# Design review: a minibinder for an acyl-CoA thioesterase

The target is an acyl-CoA thioesterase, and the chain used here may be one domain of it.

Target sequence: MIEPEQIVERRTEIVFPNDANHHGTLFGGKALAMMDIVAGIAAARAFRRTFVTASMDRIDFRAPIKVGEFAETIARIAKVGRTSVTLEVELWAENPANGERRLATVGTFVMVAVDKDGHPTPLR

Starting binder, 77 residues: MKVREITKQEALDILNNPPYPSPEPVRLYHTKKYPFSLTWKEDGERYAVAADKDGVFEYSGEAAEEIAAELEELDNE

The two are predicted to dock like this:
Amino acid sequence: MIEPEQIVERRTEIVFPNDANHHGTLFGGKALAMMDIVAGIAAARAFRRTFVTASMDRIDFRAPIKVGEFAETIARIAKVGRTSVTLEVELWAENPANGERRLATVGTFVMVAVDKDGHPTPLR
Amino acid sequence: MKVREITKQEALDILNNPPYPSPEPVRLYHTKKYPFSLTWKEDGERYAVAADKDGVFEYSGEAAEEIAAELEELDNE
């Protein structure tokens, strides 16, 4: 799990009905999109470059997030390569009534810096 | 021990409706051979969905175990 001092980016959203299936739980695809956005912002802030998502490695959907809950996405930098930044990303569900939290989704996002032509470019 | 071809929408429906609670996470992989794949357990049996150059397929039982093992190896490369 990500320790508080490791967090380089975070974002909190409320889950609305349009983001959820008929069971009232956040679509897996929406969860991925939320995590990808935070990973991209984290990379861009750390290196001030344009990034694209090269891969989403081993994403585990562990628990539902229900309509009306808070969904918090947090990211840490796990690895810095020549042209890439690897982000470990966690998506947490929070019950707004009592503040209880659970880890809903976890995964790894590889972000690659690109030049104006879309080709990988060194971070340094 | 079953393999069947499924539609892209059927695969998306699984991604958007993960079986909760589950003894294991529903796990998404992205590899060169399988750009999209999911593995999970339901009612004591393993399932997998994998997309390759030939289509999108759902696997169950032993076939799903073999795909899951292959995905772990490819992911660890």

Everything reported below, complexes and outcomes alike, was computed by a predictive model, and none of it has been tested at the bench.

## Trial 1: Arg27Tyr

The first template was the starting design. Its Arg27, on the binder's second strand, formed a salt bridge with target Asp60 and lay against Asp60 and Arg58, the latter a nearby like charge. The replacement put Tyr there.

Per the model, Arg27Tyr probably lowered affinity for the target by a wide margin, so the starting design remained the template. Tyr27 could not be placed with confidence, leaving no new contacts to read. A likely factor is charge: Tyr is neutral and cannot form the salt bridge to Asp60.

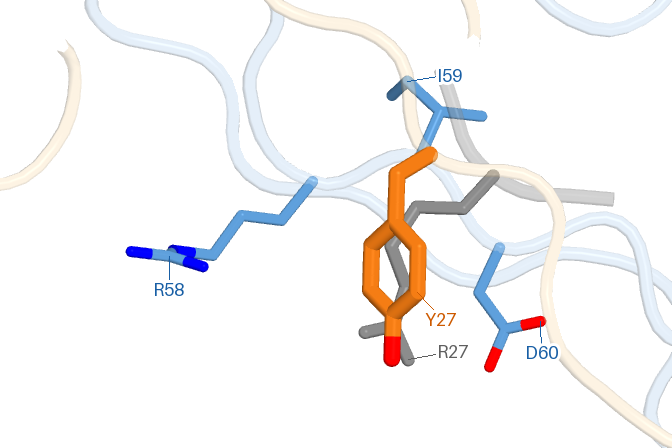
Arg27Tyr on the binder, with target residues Arg58, Ile59 and Asp60; the old side chain is gray, the new one orange and the target blue. Here and below, any dashes link polar atoms that lie close in one sampled model; the description keeps to bonds found in a majority of the models.

## Trial 2: Pro25Thr

Pro25 sits in the loop leading into strand 2, where it rested against target residues Asp60 and Arg62. Thr replaced it.

The Pro25Thr variant was predicted to lose a great deal of affinity for the target, and the template did not change. The model gave no dependable position for Thr25. Pro has a ring that restricts its backbone, and Thr does not, so a loosened loop may be part of the cause.

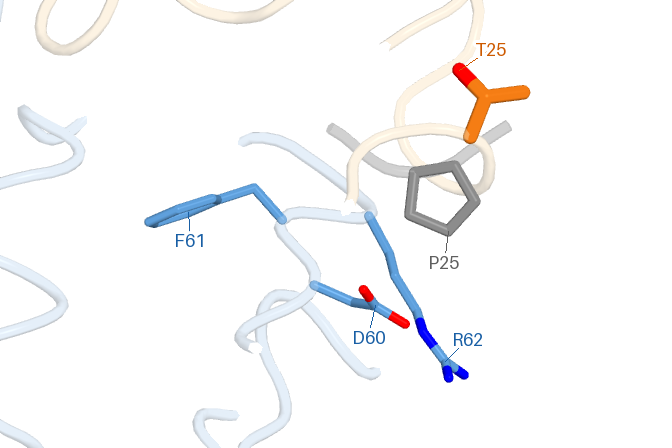
Pro25Thr laid onto the earlier design's pose, with target residues Asp60, Phe61 and Arg62.

## Trial 3: Leu15Trp and Asn76Trp

Two replacements came together. Leu15, on helix 1, shared a backbone-to-backbone hydrogen bond with target Gly28 and nestled against Gly28, Leu32 and Phe61. Asn76, near the end of helix 2, only grazed target Arg58. Both became Trp.

With Leu15Trp and Asn76Trp applied, binding to the target was presumably much reduced, and the starting design was kept. Neither Trp had a trustworthy placement. The bulk of Trp may have been too much for the space Leu15 filled, but the pair was never separated, so the loss cannot be assigned to either one.

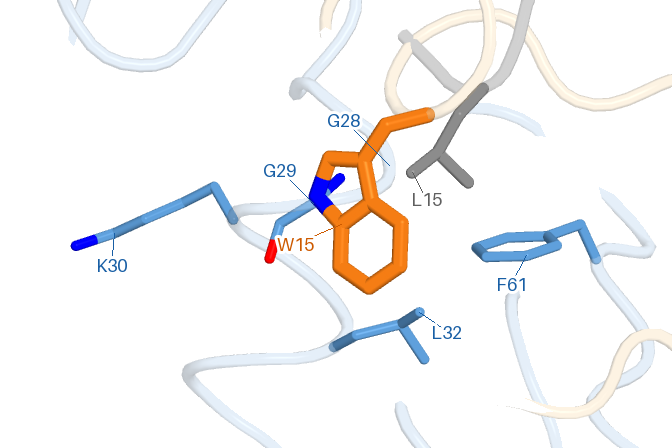
Leu15Trp on the binder, with target residues Gly28, Gly29, Lys30, Leu32 and Phe61.

## Trial 4: Leu28Lys

Leu28, on strand 2, made backbone-to-backbone hydrogen bonds with target Arg58 and Ile59, while its side chain sat against Ile59. The replacement was Lys.

With Leu28Lys, the binder was expected to bind far less tightly, and the template stood. No reliable pose was found for Lys28. The probable reason is polarity: a charged side chain is a poor partner for the greasy surface of Ile59.

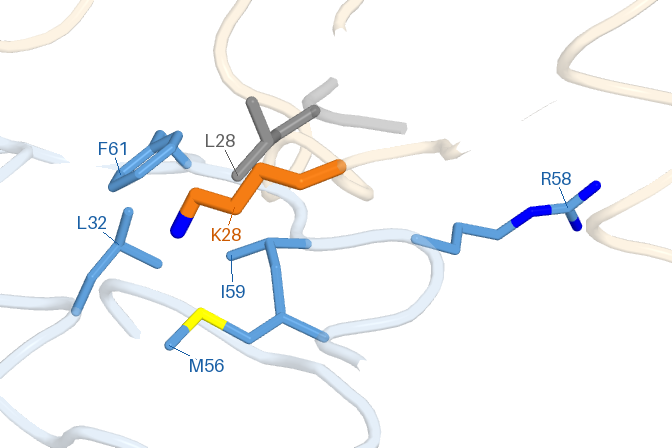
Leu28Lys laid onto the earlier design's pose, with target residues Leu32, Met56, Arg58, Ile59 and Phe61.

## Trial 5: Val26Ile and Arg27Trp

These neighbors lie on strand 2. Val26 paired backbone to backbone with target Phe61 and also rested against it. Arg27 held its salt bridge with Asp60 and its contacts with Arg58 and Asp60. Val26 became Ile, and Arg27 became Trp.

Per the model, the pair probably lowered affinity for the target sharply, so the starting design again went forward. Neither new residue was placed with confidence. Trp27, like Tyr27 before it, lacks the positive charge that faced Asp60, which may have contributed, though this trial alone could not clear Ile26.

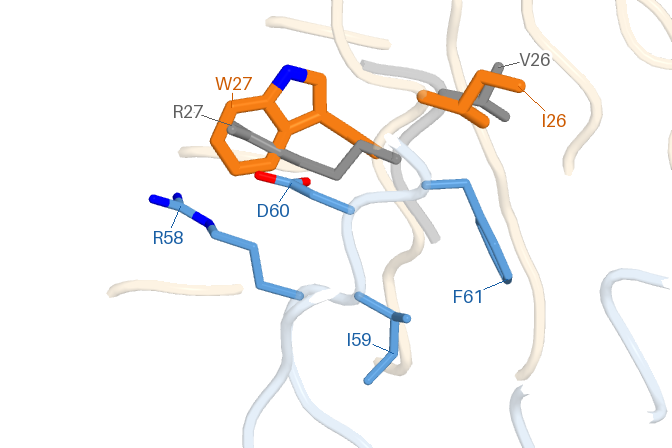
Arg27Trp and Val26Ile laid onto the earlier design's pose, with target residues Arg58, Ile59, Asp60 and Phe61.

## Trial 6: Pro25Leu and Leu28Met

Pro25 still touched target Asp60 and Arg62 from its loop, and Leu28 still combined backbone hydrogen bonds to Arg58 and Ile59 with side-chain contact to Ile59. Leu replaced the first, and Met the second.

The Pro25Leu and Leu28Met variant was predicted to lose much of its affinity for the target, leaving the template as it was. The model was unsure where both new side chains lay. Losing the rigid Pro ring is a plausible contributor, since Thr25 had also done badly, but Met28 was not tested separately here.

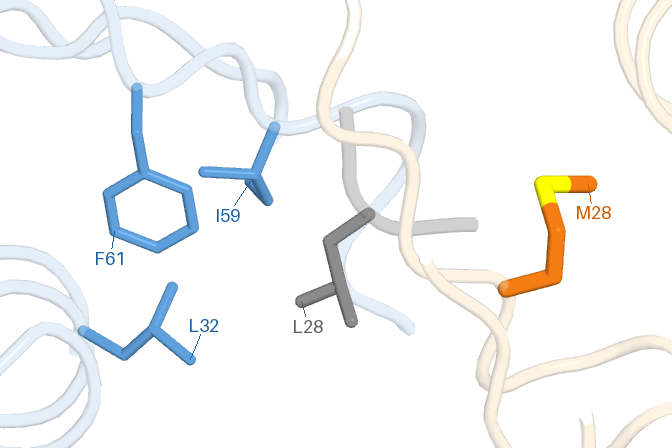
Leu28Met laid onto the earlier design's pose, with target residues Leu32, Ile59 and Phe61.

## Trial 7: Asn17Tyr

Asn17 sits in the loop just after helix 1. Its side chain hydrogen-bonded to target Asn21 and rested against it. The replacement was Tyr.

With Asn17Tyr applied, binding to the target was presumably reduced, a clear loss though not among the largest, and the starting design stayed in place. Tyr17 had no well-defined position. Asn is small and carries an amide that suits a polar partner such as Asn21; the much larger Tyr ring may not have fitted there.

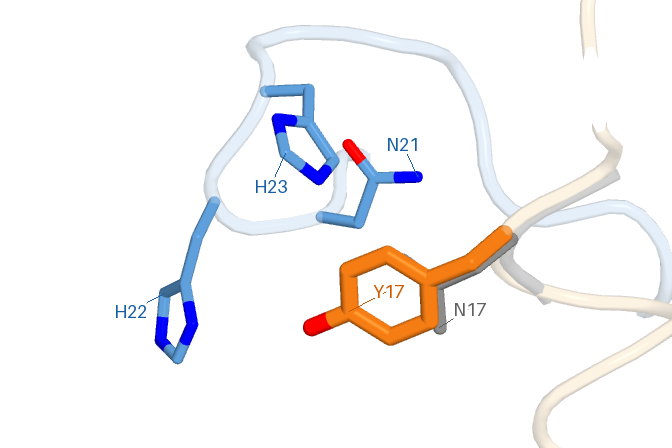
Asn17Tyr on the binder, with target residues Asn21, His22 and His23.

## Trial 8: Tyr29Leu and His30Ser

Tyr29, on strand 2, had no lasting contact with the target. His30, in the loop that follows, leaned on target Ser55. Leu replaced Tyr29, and Ser replaced His30.

With Tyr29Leu and His30Ser, the binder was expected to bind more tightly, and this design became the new template. Leu29 now lay against target Arg58, while Ser30 made only slight contact with Met56. Arg27 no longer rested on Asp60 but kept its salt bridge. The new Leu29 contact may have helped, but the two replacements were made together and their shares remain unknown.

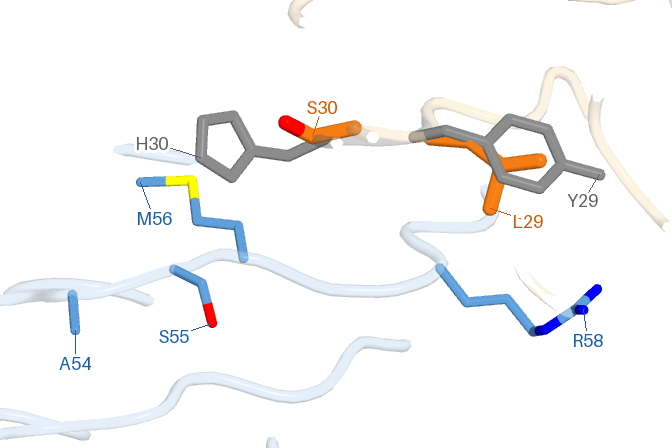
His30Ser and Tyr29Leu on the binder, with target residues Ala54, Ser55, Met56 and Arg58.

## Trial 9: Val26Ile

Val26 returned alone, on the template carrying Leu29 and Ser30. It still paired through its backbone with target Phe61 and touched that residue with its side chain. Ile replaced it.

Per the model, Val26Ile probably did not alter affinity for the target, and the template was retained. Ile26 kept both kinds of contact with Phe61. Val and Ile are similar hydrophobic side chains, which fits the lack of change. It also makes Arg27Trp the likelier source of the loss in trial 5, although the template had changed since then.

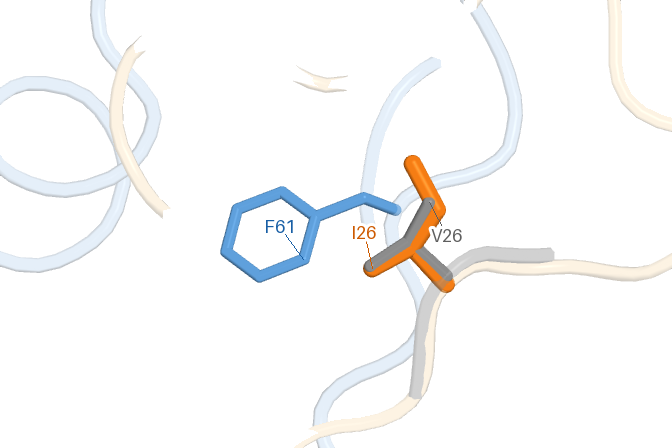
Val26Ile on the binder, with target residue Phe61.

## Trial 10: Leu28Ala

In this template, Leu28 shared a backbone hydrogen bond with target Ile59 and covered it with its side chain. Ala took its place.

The Leu28Ala variant was predicted to lose affinity for the target, by a clear but not extreme amount, and was not carried forward. Ala28 preserved both the backbone bond and some contact with Ile59. Elsewhere, binder Tyr20 gained contact with target Thr25 and lost Phe61. The simplest inference is size: Ala offers less hydrophobic surface than Leu.

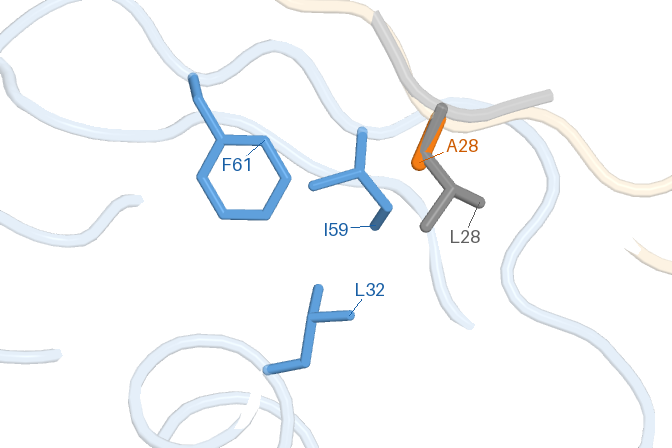
Leu28Ala on the binder, with target residues Leu32, Ile59 and Phe61.

## Trial 11: Tyr20Pro

Tyr20, in the loop between helix 1 and strand 2, spread across target residues Phe61, Arg62, Ala63 and Pro64. Pro replaced it.

With Tyr20Pro applied, binding to the target was presumably cut heavily, so the template from trial 8 continued. Pro20 had no confident placement. Pro is smaller and has no aromatic ring, so it probably could not cover the same four residues.

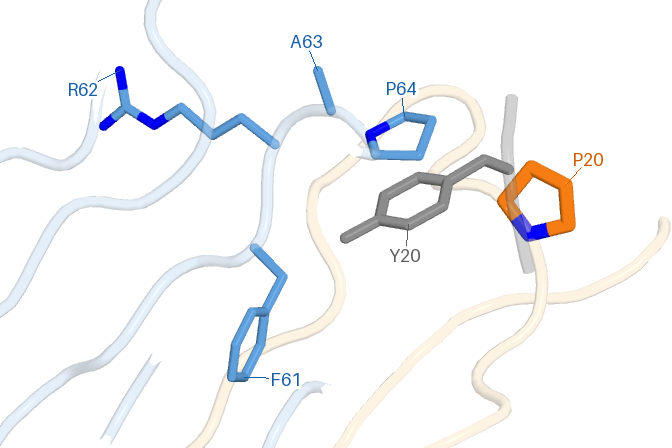
Tyr20Pro on the binder, with target residues Phe61, Arg62, Ala63 and Pro64.

## Trial 12: Arg27Lys

Arg27 still bridged to target Asp60 and touched Arg58, its like-charged neighbor. This time the replacement, Lys, kept the positive charge.

With Arg27Lys, the binder was expected to bind far less tightly, and the template held. Lys27 could not be positioned reliably. Positive charge alone therefore does not seem to be enough at this position. Something more specific to Arg appears to matter, but the contacts do not show what.

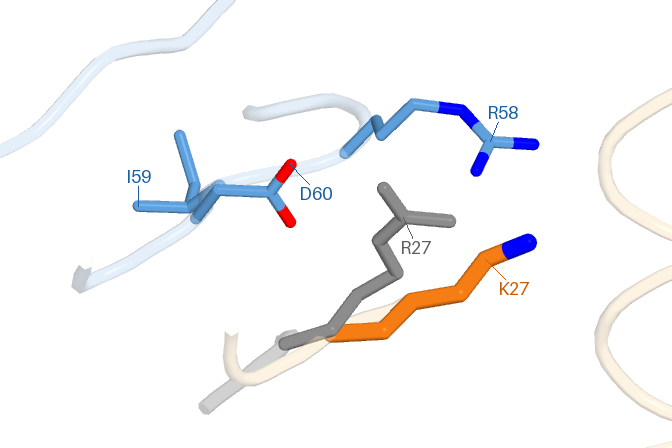
Arg27Lys laid onto the earlier design's pose, with target residues Arg58, Ile59 and Asp60.

## Trial 13: Pro25Gln

Pro25 kept its place against target Asp60 and Arg62. Gln, longer and polar, was substituted.

Per the model, Pro25Gln probably lowered affinity for the target by a large amount, and the template was unchanged. Gln25 had no clear position. Like Thr and Leu, Gln lacks the ring that stiffens Pro, so loss of rigidity remains a reasonable inference.

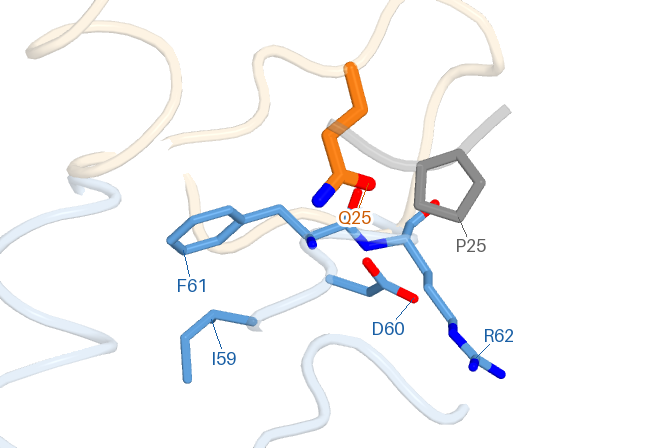
Pro25Gln laid onto the earlier design's pose, with target residues Ile59, Asp60, Phe61 and Arg62.

## Trial 14: Leu28Met

Leu28 had its backbone bond to target Ile59 and its side chain against the same residue. Met, previously tried alongside Pro25Leu, now came in alone.

The Leu28Met variant was predicted to gain affinity for the target, and it became the template. Met28 reached Leu32, Met56 and Ile59, with backbone hydrogen bonds to both Arg58 and Ile59. Ser30 gained a backbone hydrogen bond to Asp57, while Arg27 stopped touching Arg58. Met's long, flexible hydrophobic chain probably suits this greasy patch. The result also points to Pro25Leu as the likelier problem in trial 6.

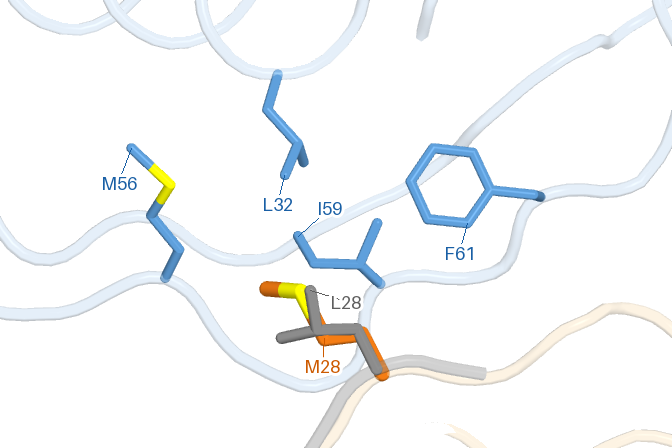
Leu28Met on the binder, with target residues Leu32, Met56, Ile59 and Phe61.

## Trial 15: Leu29Tyr

Leu29, on strand 2, lay against target Arg58. The replacement restored the Tyr of the starting design, while Met28 and Ser30 stayed.

With Leu29Tyr applied, binding to the target was presumably reduced, a plain loss, and Leu29 was kept in the template. Tyr29 made no steady contact with the target. Arg27 touched Arg58 again, but Ser30 lost its backbone hydrogen bond to Asp57. The missing contact at position 29 may explain the loss, and it suggests that Leu29 contributed to the gain in trial 8.

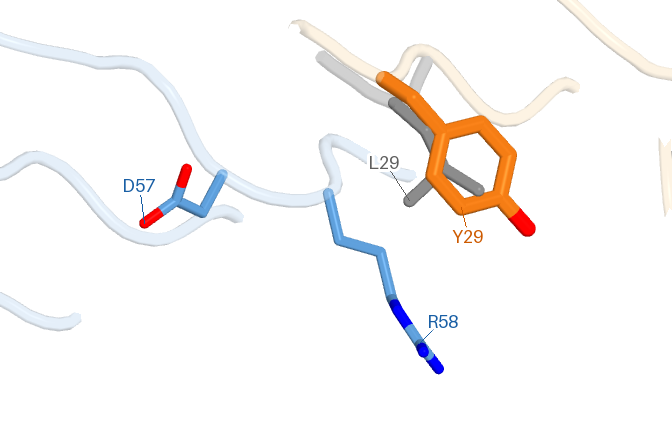
Leu29Tyr on the binder, with target residues Asp57 and Arg58.

## Trial 16: Met28Val and Asn76Asp

Met28 touched target Leu32, Met56 and Ile59 and made backbone hydrogen bonds to Arg58 and Ile59. Asn76, on helix 2, came only marginally near Arg58. Val and Asp replaced them.

With Met28Val and Asn76Asp, the binder was expected to bind far less tightly, so the trial 14 design remained the template. Neither new residue was placed with confidence. Val is shorter than Met and may reach less of the hydrophobic patch, but the effect of Asp76 was not isolated.

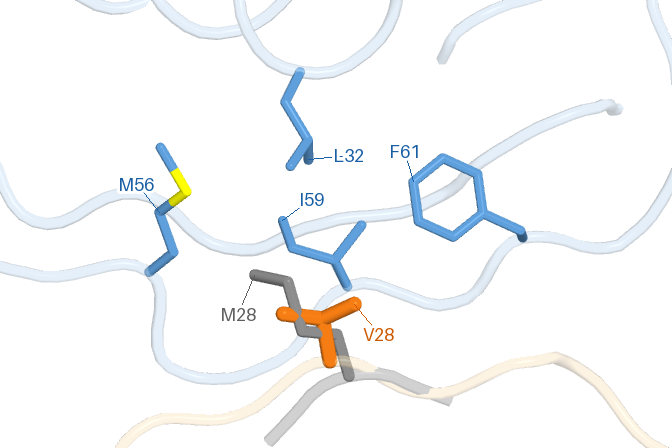
Met28Val on the binder, with target residues Leu32, Met56, Ile59 and Phe61.

## Trial 17: Pro25Gly and Leu29Val

Pro25 rested on target Asp60 and Arg62, and Leu29 on Arg58. Gly replaced the first, and Val the second.

Per the model, the pair probably lowered affinity for the target greatly, and the template was left alone. Gly25 had only faint contact with Phe61 and Arg62, and Val29 only faint contact with Asp57 and Arg58. Both side chains had become smaller, which fits the weaker contacts, but the two effects cannot be separated.

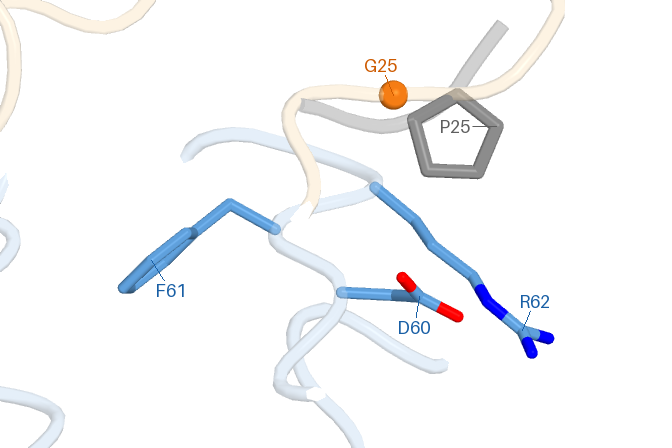
Pro25Gly on the binder, with target residues Asp60, Phe61 and Arg62.

## Trial 18: Pro18Leu

Pro18, in the loop after helix 1, had no steady contact with the target. Leu replaced it.

The Pro18Leu variant was predicted to gain affinity for the target, and it became the template. Leu18 settled against Phe61, and Tyr20 added contact with Thr25. A hydrophobic side chain meeting an aromatic one is a likely source of the improvement.

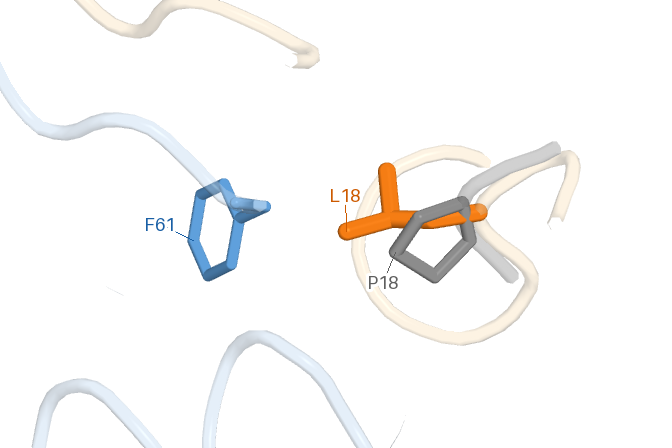
Pro18Leu on the binder, with target residue Phe61.

## Trial 19: Tyr47Val and Ile67Leu

Tyr47, on strand 4, and Ile67, on helix 2, both lacked steady target contacts. They became Val and Leu.

With Tyr47Val and Ile67Leu applied, binding to the target was presumably maintained, and the template was not replaced. Neither new residue gained a steady contact, consistent with positions that lie away from the interface.

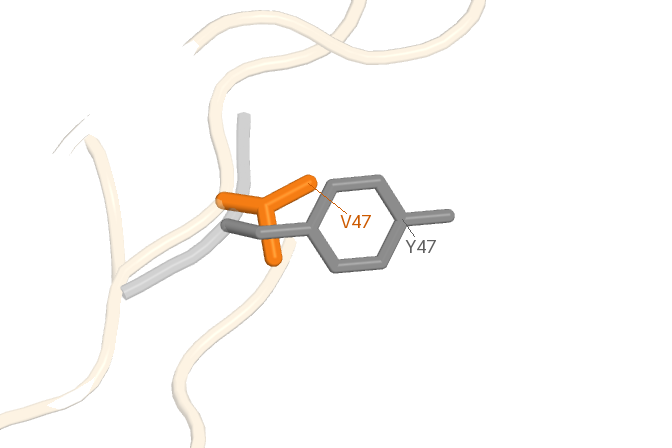
Tyr47Val on the binder, where no target residue is close enough to be drawn.

## The best design

The overall best was the design from trial 18. It differs from the start by Pro18Leu, Leu28Met, Tyr29Leu and His30Ser, and its predicted improvement over the start is large.

Final binder: MKVREITKQEALDILNNLPYPSPEPVRMLSTKKYPFSLTWKEDGERYAVAADKDGVFEYSGEAAEEIAAELEELDNE

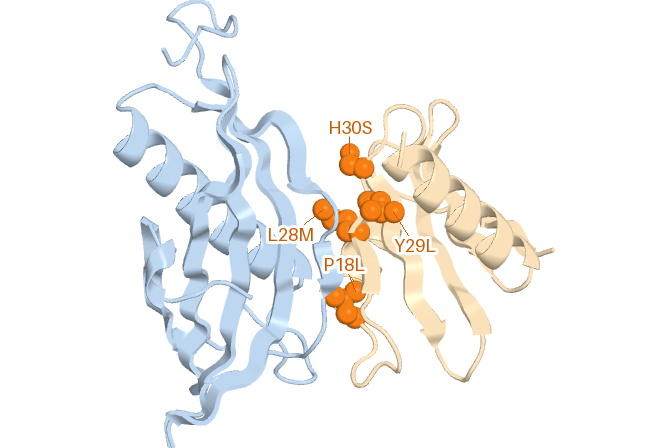
The whole final complex, with the target pale blue, the binder pale orange and the side chains that differ from the start shown as orange spheres.

## What this target wants from a binder

The predictions favor a binder whose second strand runs along target residues Arg58 to Phe61, supported by helix 1 and the loop after it. Position 28 is best served by a long, flexible hydrophobic side chain: Met was favored over Leu, Ala was weaker, and Lys was much worse. Val also did badly, though only alongside Asn76Asp. Position 29 favors Leu over Tyr; Val there was tried only with Pro25Gly.

Arg27 should stay. Tyr and Lys were both strongly disfavored, as was Trp in a pair, so neither an aromatic ring nor a positive charge alone is an adequate substitute. Pro25 should stay too, since Thr and Gln each brought large predicted losses, and Leu and Gly did so within pairs. Position 26 tolerates either Val or Ile against Phe61.

In the loop, the predictions favor a hydrophobic Leu18 facing Phe61, a compact polar Asn17 beside Asn21, and an aromatic Tyr20 over Arg62, Ala63 and Pro64. Leu15 is better left alone, with the caution that its Trp replacement was tested only with Asn76Trp. Ser30 belongs to the best design, but its own share is unproven. Asn16, which hydrogen-bonds with Asn21, Gly28 and Gly29, and Asp75, which forms a salt bridge with Arg58, were never varied, and their predicted contacts are reason to keep them.

What to avoid is charge at position 28, bulk at position 17 and any loss of Pro25 or Arg27. Changes at positions 47 and 67, away from the target, are predicted to matter little.